Q: What chemical problem does this site pose for a binder?

A: The target, a 4Fe4S-binding SPASM domain-containing protein from Sulfolobaceae, presents greasy side chains among charged and polar ones, across strands, loops and helices. A binder must cover the greasy parts without stranding polar groups away from water. The structures and the effects on binding discussed here are all computed, not measured.

Q: The target sequence is: MDTDILYSRIPIPTNWGEVGLVIAPNGDIYPGSEATSIPLSKLGNIKNDSLVEIWFSNPLLNKIRSLSFLREPCKSCEVKKLCRGGFRFNAYITKNDLFAPDPSCQLVKDYIGKS

The starting 77-residue minibinder is: LFIYNGIGKNINIYPEKDDDDDDKLVIEGYGGDDDEEDKKKFREILNIIKKQLKETKRIKKKIADLIIKQIDQILNL

Modelled complex:
């Protein structure tokens, strides 16, 4: 019906593990620029850790890439490969949980309201 | 793969699965740099990355050498 409703249905997907790594001036490595505000998302430090090993083997990155972190309703969602569980930053700031469903998603809001 | 140094200068390490014969590297930098300490940190990080690329076997040597070549261009070598 209203195109604004259609465009607001799908949250902004995270690109962690898909695009690249961020290295802060102190050498700390993060999965995205917004992740520098999330200490739990730190992947390592360039002075002590291999960048290439982090990219291929880091457990957080591989969990995100595989979508194994998804919970209902996202786990069964038709568009999960596009949405990828929504924006990890939103899950963190609202739920203190990097793996929670993105609460900006209307399907997530509806699911939580029933529970 | 993008690598950001936290001051707006980035190195993109190309994913090895792409259909573009793995020779593409995107390096983004912060223009206009009048902070000598930030230049030192950036150069130090680039040299560490270069050393790691020379030692790794997780990526094709051709890809590692292309990335190293671009790092050398940034370092003006």
């Amino acid at each position: 019906m209203d195109t604004d409703i259609l465009y607001s249905r799908i949250p902004i997907p995270t690109n962690w593990g898909e695009v690249g790594l961020v290295i802060a001036p102190n050498g700390d490595i993060y999965p995205g620029s917004e992740a520098t505000s999330i200490p739990l998302s730190k992947l390592g430090n360039i002075k002590n850790d291999s960048l290439v090993e982090i990219w291929f083997s880091n457990p957080l990155l591989n969990k995100i890439r595989s979508l194994s972190f998804l919970r209902e309703p996202c786990k069964s969602c038709e568009v999960k490969k596009l949405c990828r569980g929504g924006f990890r930053f939103n899950a963190y700031i609202t739920k203190n949980d990097l793996f929670a469903p993105d609460p900006s998603c209307q399907l997530v809001k509806d699911y939580i309201g029933k529970s | 793969l993008f690598i950001y140094n936290g001051i707006g200068k980035n190195i993109n390490i190309y994913p090895e699965k792409d259909d573009d014969d793995d020779d593409k590297l995107v390096i983004e930098g912060y223009g206009g740099d009048d902070d000598e300490e930030d230049k030192k940190k950036f150069r130090e990080i680039l040299n560490i990355i270069k050393k790691q690329l020379k030692e790794t076997k997780r990526i094709k040597k051709k890809i590692a050498d292309l990335i190293i070549k671009q790092i050398d261009q940034i370092l003006n070598l």

Would L1Q/L25W outcompete it? Neither binder leucine has a steady target contact.

A: Plausibly it would, and both swaps are kept. Binder Trp25 grazes target Trp55, while Gln1 stays free. Binder Ile11 and Ile13 gain backbone hydrogen bonds to target Ile23 and Leu21, though binder Glu16 leaves target Phe56. This strand pairing may explain the gain.

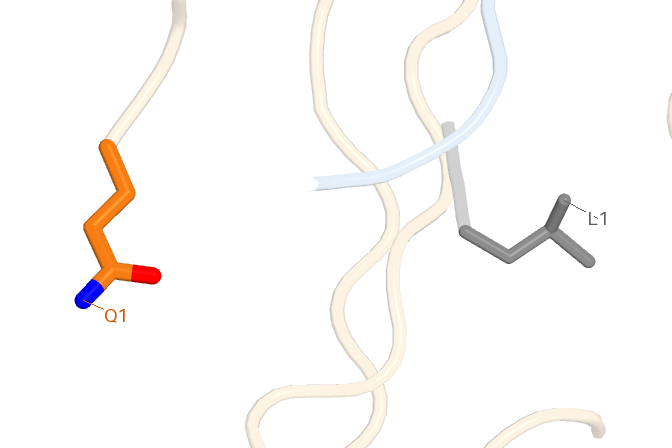
L1Q, with no target residue nearby; close-ups show old side chains gray, new ones orange and target residues blue. These views use one predicted model apiece and draw its polar contacts as dashes; a bond that most other predictions lack is treated as absent in the text.

Q: How does W25L/D38E/F42K alter recognition? Of these, only binder Trp25 touches the target, lightly, at Trp55.

A: Predicted recognition worsens, and the mutant cannot be placed reliably. Losing the broad aromatic ring may matter, but the two helix swaps could contribute.

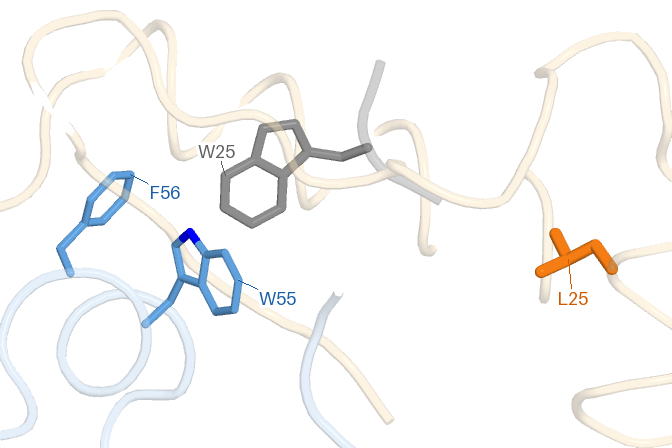
W25L, overlaid on the earlier pose, near target Trp55 and Phe56.

Q: Should I worry about I45T/Q52N? Binder Ile45 rests against target Ile23, Pro25 and Ile46, and binder Gln52 hydrogen-bonds to the backbone of target Ile46, Asp49 and Leu51.

A: Yes, binding is predicted to worsen greatly, with no dependable pose. Threonine brings a hydroxyl to a greasy patch, and the shorter asparagine may not reach the backbone. Either could be responsible.

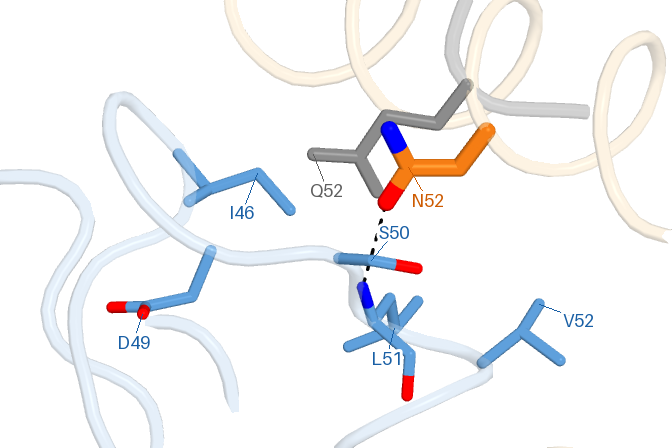
Q52N beside target Ile46, Asp49 and Leu51.

Q: Does Y4H/I13L/P15L do anything? Binder Tyr4 is free, Ile13 pairs with target Leu21 and touches Leu51, and binder Pro15 meets target Trp55.

A: Yes, it strengthens predicted binding, and all three swaps carry forward. Binder His4 is free, and Leu13 keeps the old contacts. Binder Leu15 still meets target Trp55 and adds a backbone hydrogen bond to Val19. Unlike proline, leucine has a backbone NH, which probably helps extend the pairing.

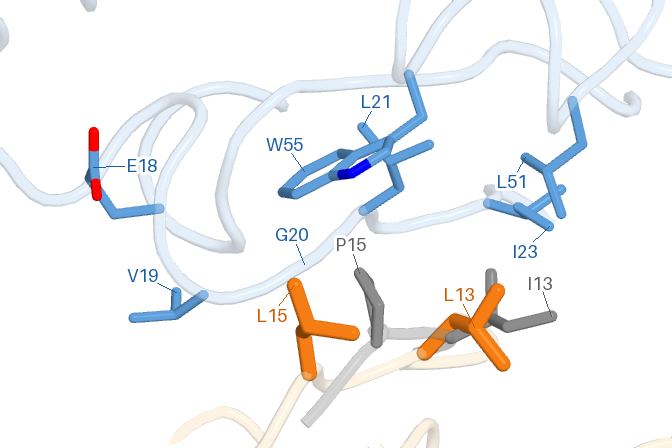
I13L/P15L beside target Val19, Leu21, Leu51 and Trp55.

Q: Would L13D/I48T beat the best design so far? Binder Leu13 pairs with target Leu21 and covers Leu51, and binder Ile48 covers target Ile46.

A: No, it would plausibly lose badly, and its position on the target is uncertain. Both swaps put polar groups against hydrocarbon, and burying aspartate's charge is likely to be especially costly.

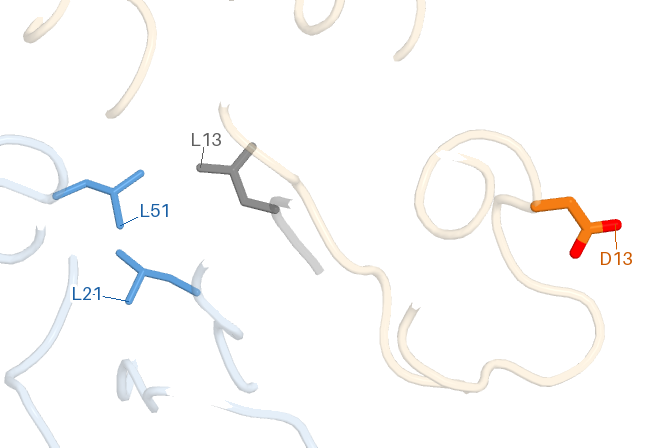
L13D, overlaid on the earlier pose, near target Leu21 and Leu51.

Q: How does K41W/I48S change recognition? Binder Lys41 lies against target Pro25, and binder Ile48 against target Ile46.

A: Recognition is predicted to worsen. Binder Trp41 hydrogen-bonds to the backbone of target Pro25 and reaches Asn26 and Lys47, but binder Ser48 only brushes target Ile46. Binder Trp25, Ile45 and Ile49 also shed nonpolar contacts, losses that seem to outweigh the gains.

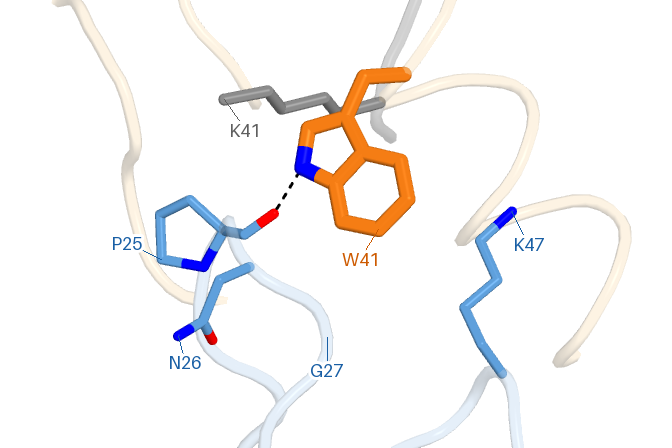
K41W beside target Pro25, Asn26 and Lys47.

Q: Could L15E/W25L/Q70N wreck binding? Binder Leu15 and Trp25 both touch target Trp55, Leu15 also pairs with target Val19, and binder Gln70 is free.

A: Yes, predicted binding falls sharply, and no trustworthy pose emerges. Target Trp55 is offered a charge and a smaller side chain in place of its nonpolar cover, which likely suits it poorly.

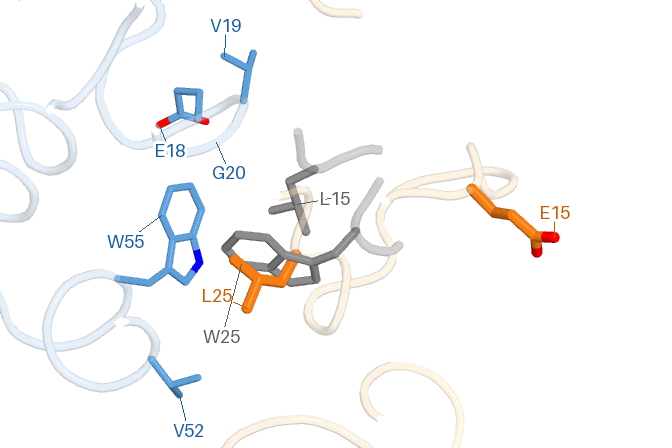
W25L and L15E, overlaid on the earlier pose, near target Val19 and Trp55.

Q: Does L15T/R58Y matter? Binder Leu15 meets target Val19 and Trp55. Binder Arg58 lies along target Val52 and Phe56, salt-bridges to Glu53 and hydrogen-bonds to Ser57.

A: Yes, it weakens modelled binding. Binder Thr15 stays paired with target Val19 but leaves Trp55. Binder Tyr58 touches only target Val52 and Glu53 and, being uncharged, forms no salt bridge. Either loss could explain the drop.

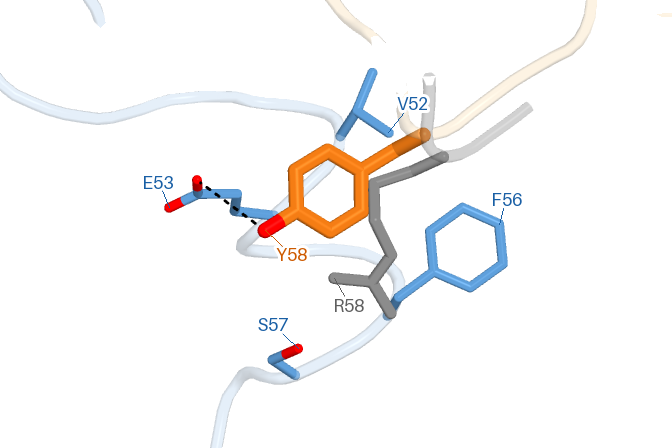
R58Y beside target Val52, Glu53, Phe56 and Ser57.

Q: Would I11L/L13H outcompete the best design so far? Binder Ile11 and Leu13 pair with target Ile23 and Leu21, and Leu13 also touches target Leu51.

A: No, it is expected to lose by a wide margin, with no settled pose. Histidine is probably too polar for target Leu51, and leucine favors strands less than isoleucine does.

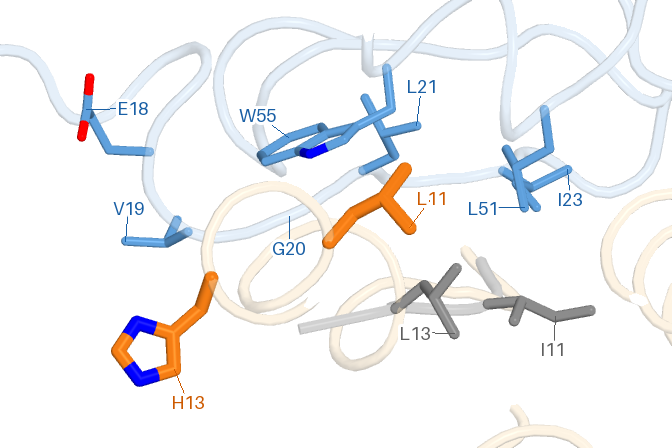
I11L/L13H, overlaid on the earlier pose, near target Leu21, Ile23 and Leu51.

Q: What does K41V/F42Y/I49L do to recognition? Binder Lys41 touches target Pro25, binder Phe42 is free, and binder Ile49 touches target Ile46 and Leu51.

A: Predicted recognition is essentially unchanged, so the swaps are not kept. Binder Val41 still meets target Pro25, Tyr42 is free, and binder Leu49 keeps target Leu51 but not Ile46. Similar nonpolar surfaces apparently suffice.

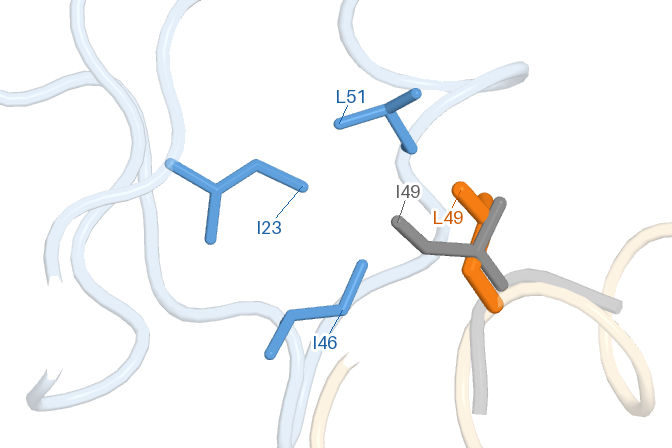
I49L beside target Ile23, Ile46 and Leu51.

Q: Is N12D/Q52F cause for concern? Binder Asn12 skims target Leu21, Val22 and Ser33, while binder Gln52 hydrogen-bonds to the backbone of target Asp49 and Leu51.

A: Yes, binding is predicted to be far worse, and the pose is doubtful. Phenylalanine's ring cannot replace those hydrogen bonds, and aspartate puts a charge beside greasy residues. Both may hurt.

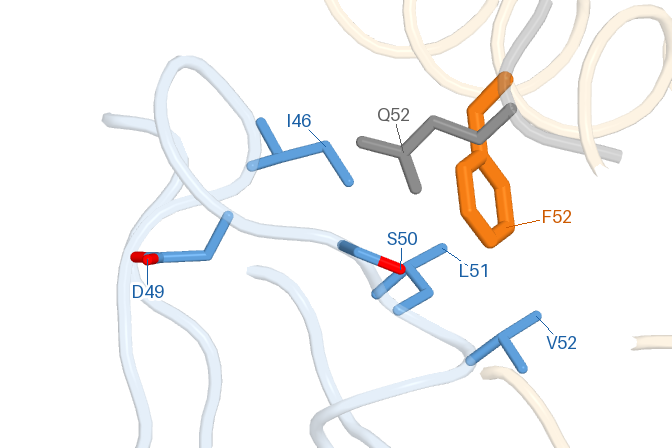
Q52F beside target Asp49, Ser50 and Leu51.

Q: Does N12L/I45M have any effect? Binder Asn12 skims target Leu21, Val22 and Ser33, and binder Ile45 covers target Ile23, Pro25 and Ile46.

A: Yes, predicted binding strengthens, and both swaps stay. Binder Leu12 skims the same residues, Met45 shifts to target Lys47, and binder Gln52 settles against target Ile46. Binder Leu15 and Lys41 lose target Trp55 and Pro25, respectively. Leucine may suit its greasy neighbors better, but the contacts give no clear explanation.

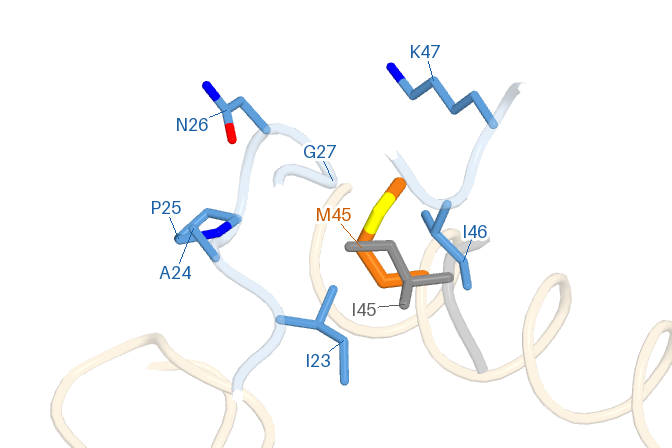
I45M beside target Ile23, Pro25, Ile46 and Lys47.

Q: Would I7P/D20K/T56S beat the best design so far? All sit in binder loops, and only Thr56 grazes the target, at Val52.

A: No, plausibly it would lose. Binder Ser56 sits against target Val52 and binder Leu15 gains contacts, but binder Trp25 leaves target Trp55 and binder Gln52 loosens from target Ile46. Altered loop shape or charge may shift the fit.

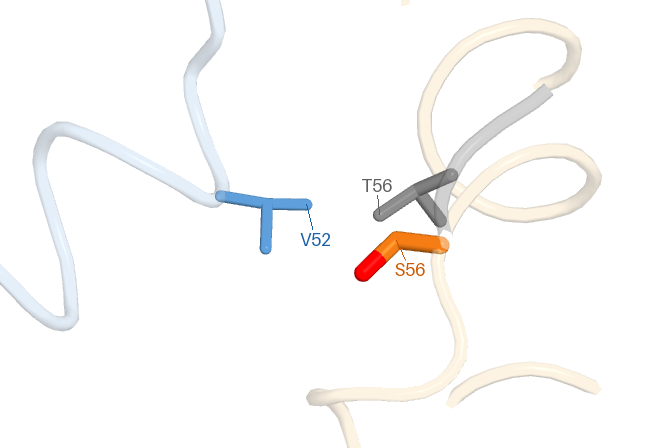
T56S beside target Val52.

Q: How does K24I/F42K/L77Q affect recognition? None of these binder residues steadily touches the target.

A: Computed recognition stays about level, and the swaps are dropped. The new side chains are also free, which probably explains it, though binder Leu12 settles against target Val22.

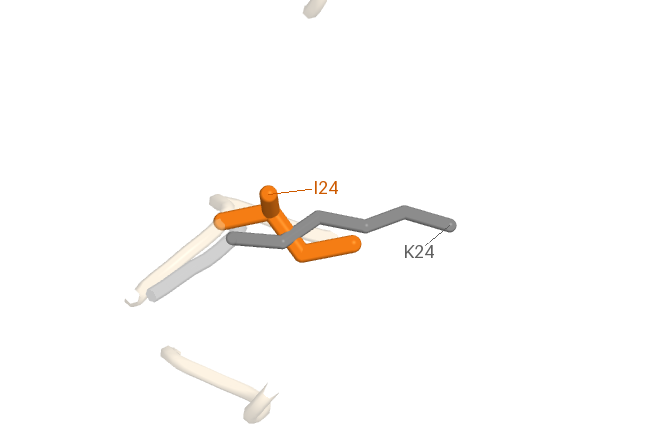
K24I, with no target residue close enough to draw.

Q: Should T56S/N76A worry me? Binder Thr56 grazes target Val52, and binder Asn76 is free.

A: No, it seems to leave predicted binding alone, and is not adopted. Binder Ser56 meets target Val52, while binder Arg58 and Ile59 lose target Val52 and Phe56, respectively. This suggests that I7P or D20K lay behind the earlier decline.

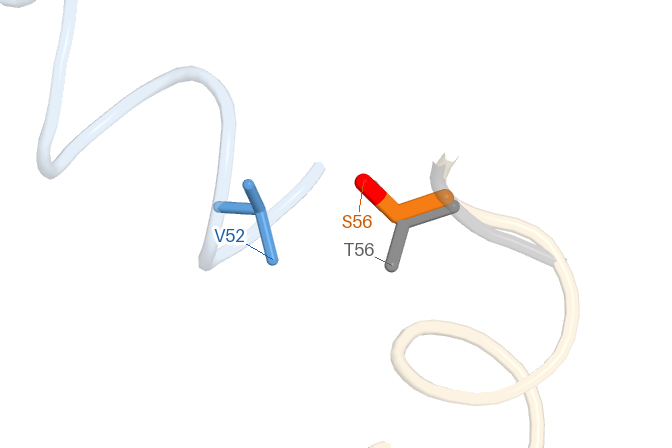
T56S next to target Val52.

Q: Does D22E/I27L do anything at all? Binder Asp22, in a loop, and Ile27, in the second strand, have no steady target contact.

A: Yes, it weakens predicted binding. Neither replacement touches the target, so contacts don't explain it. Leucine might support the binder's strand less well.

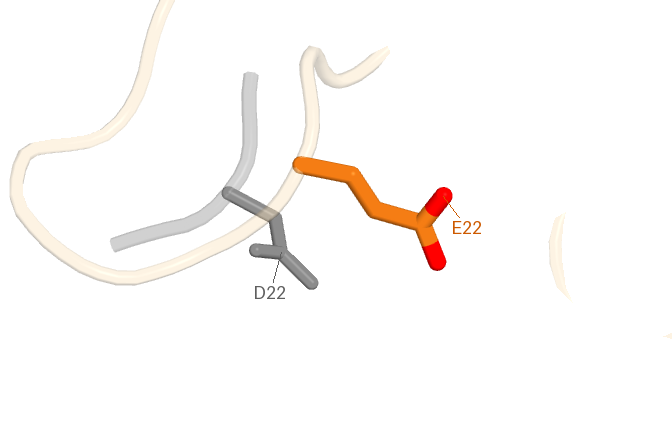
D22E, with no target residue nearby.

Q: Would D22E/G31Y outcompete the best design so far? Binder Asp22 and Gly31 are both loop residues without steady target contact.

A: Plausibly not; they look evenly matched, so nothing is kept. Both new residues stay free, though binder Gln52 loosens from target Ile46. With D22E tolerated here, I27L is the likelier cause of the previous drop.

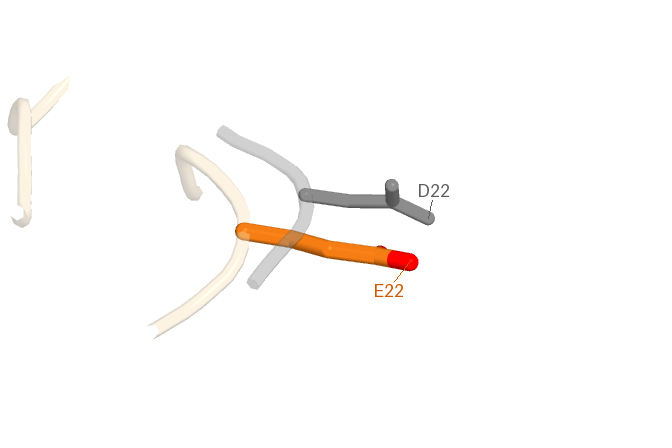
D22E, with no target residue in view.

Q: How does H4Y/I11F/Y14H alter recognition? Binder His4 brushes target Glu34, binder Ile11 pairs with and rests on target Ile23, and binder Tyr14 covers target Val19.

A: Predicted recognition worsens greatly. Binder Phe11 and His14 keep their partners, Tyr4 is free, and binder Trp25 moves from target Trp55 to Phe56. A bulky ring might strain the paired strand, but the contacts hardly account for so large a fall.

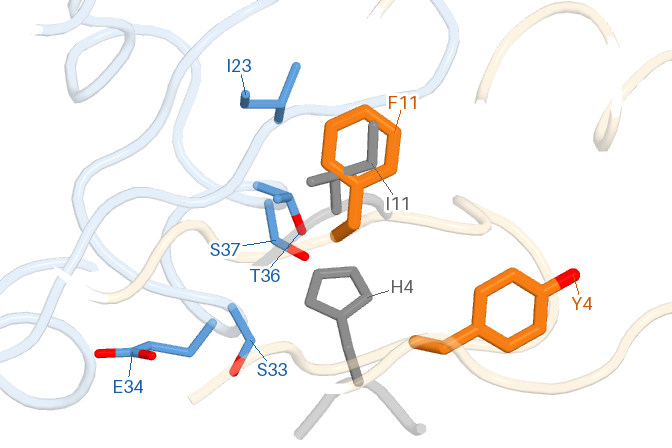
I11F and H4Y near target Ile23, Ser33 and Glu34.

Q: Which design is best overall?

A: The one carrying L1Q/Y4H/N12L/I13L/P15L/L25W/I45M, predicted to bind far better than the start, with a confidently modelled interface: QFIHNGIGKNILLYLEKDDDDDDKWVIEGYGGDDDEEDKKKFREMLNIIKKQLKETKRIKKKIADLIIKQIDQILNL

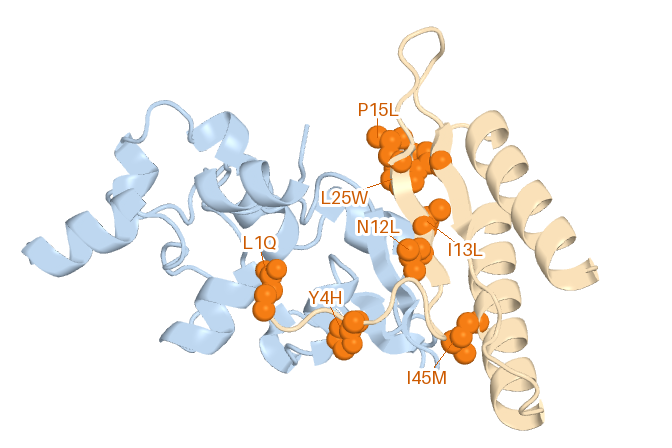
The final complex, target pale blue and binder pale orange, with changed side chains as orange spheres.

Q: What does this target want from a binder?

A: The predictions favor a binder strand whose positions 11, 13 and 15 pair with the backbone of target Ile23, Leu21 and Val19, best served here by isoleucine, leucine and leucine. They favor nonpolar helix residues at binder 45, 48 and 49, around target Ile23, Ile46, Lys47 and Leu51, and tryptophan at binder 25 against target Trp55. For polar contacts, they favor binder Gln52 reaching the target backbone and binder Arg58 pairing with target Glu53.

They disfavor polar or charged side chains at binder 13, 15, 45 and 48, and replacing Ile11, Trp25, Gln52 or Arg58. Because swaps always came in groups, each single-position preference remains an inference.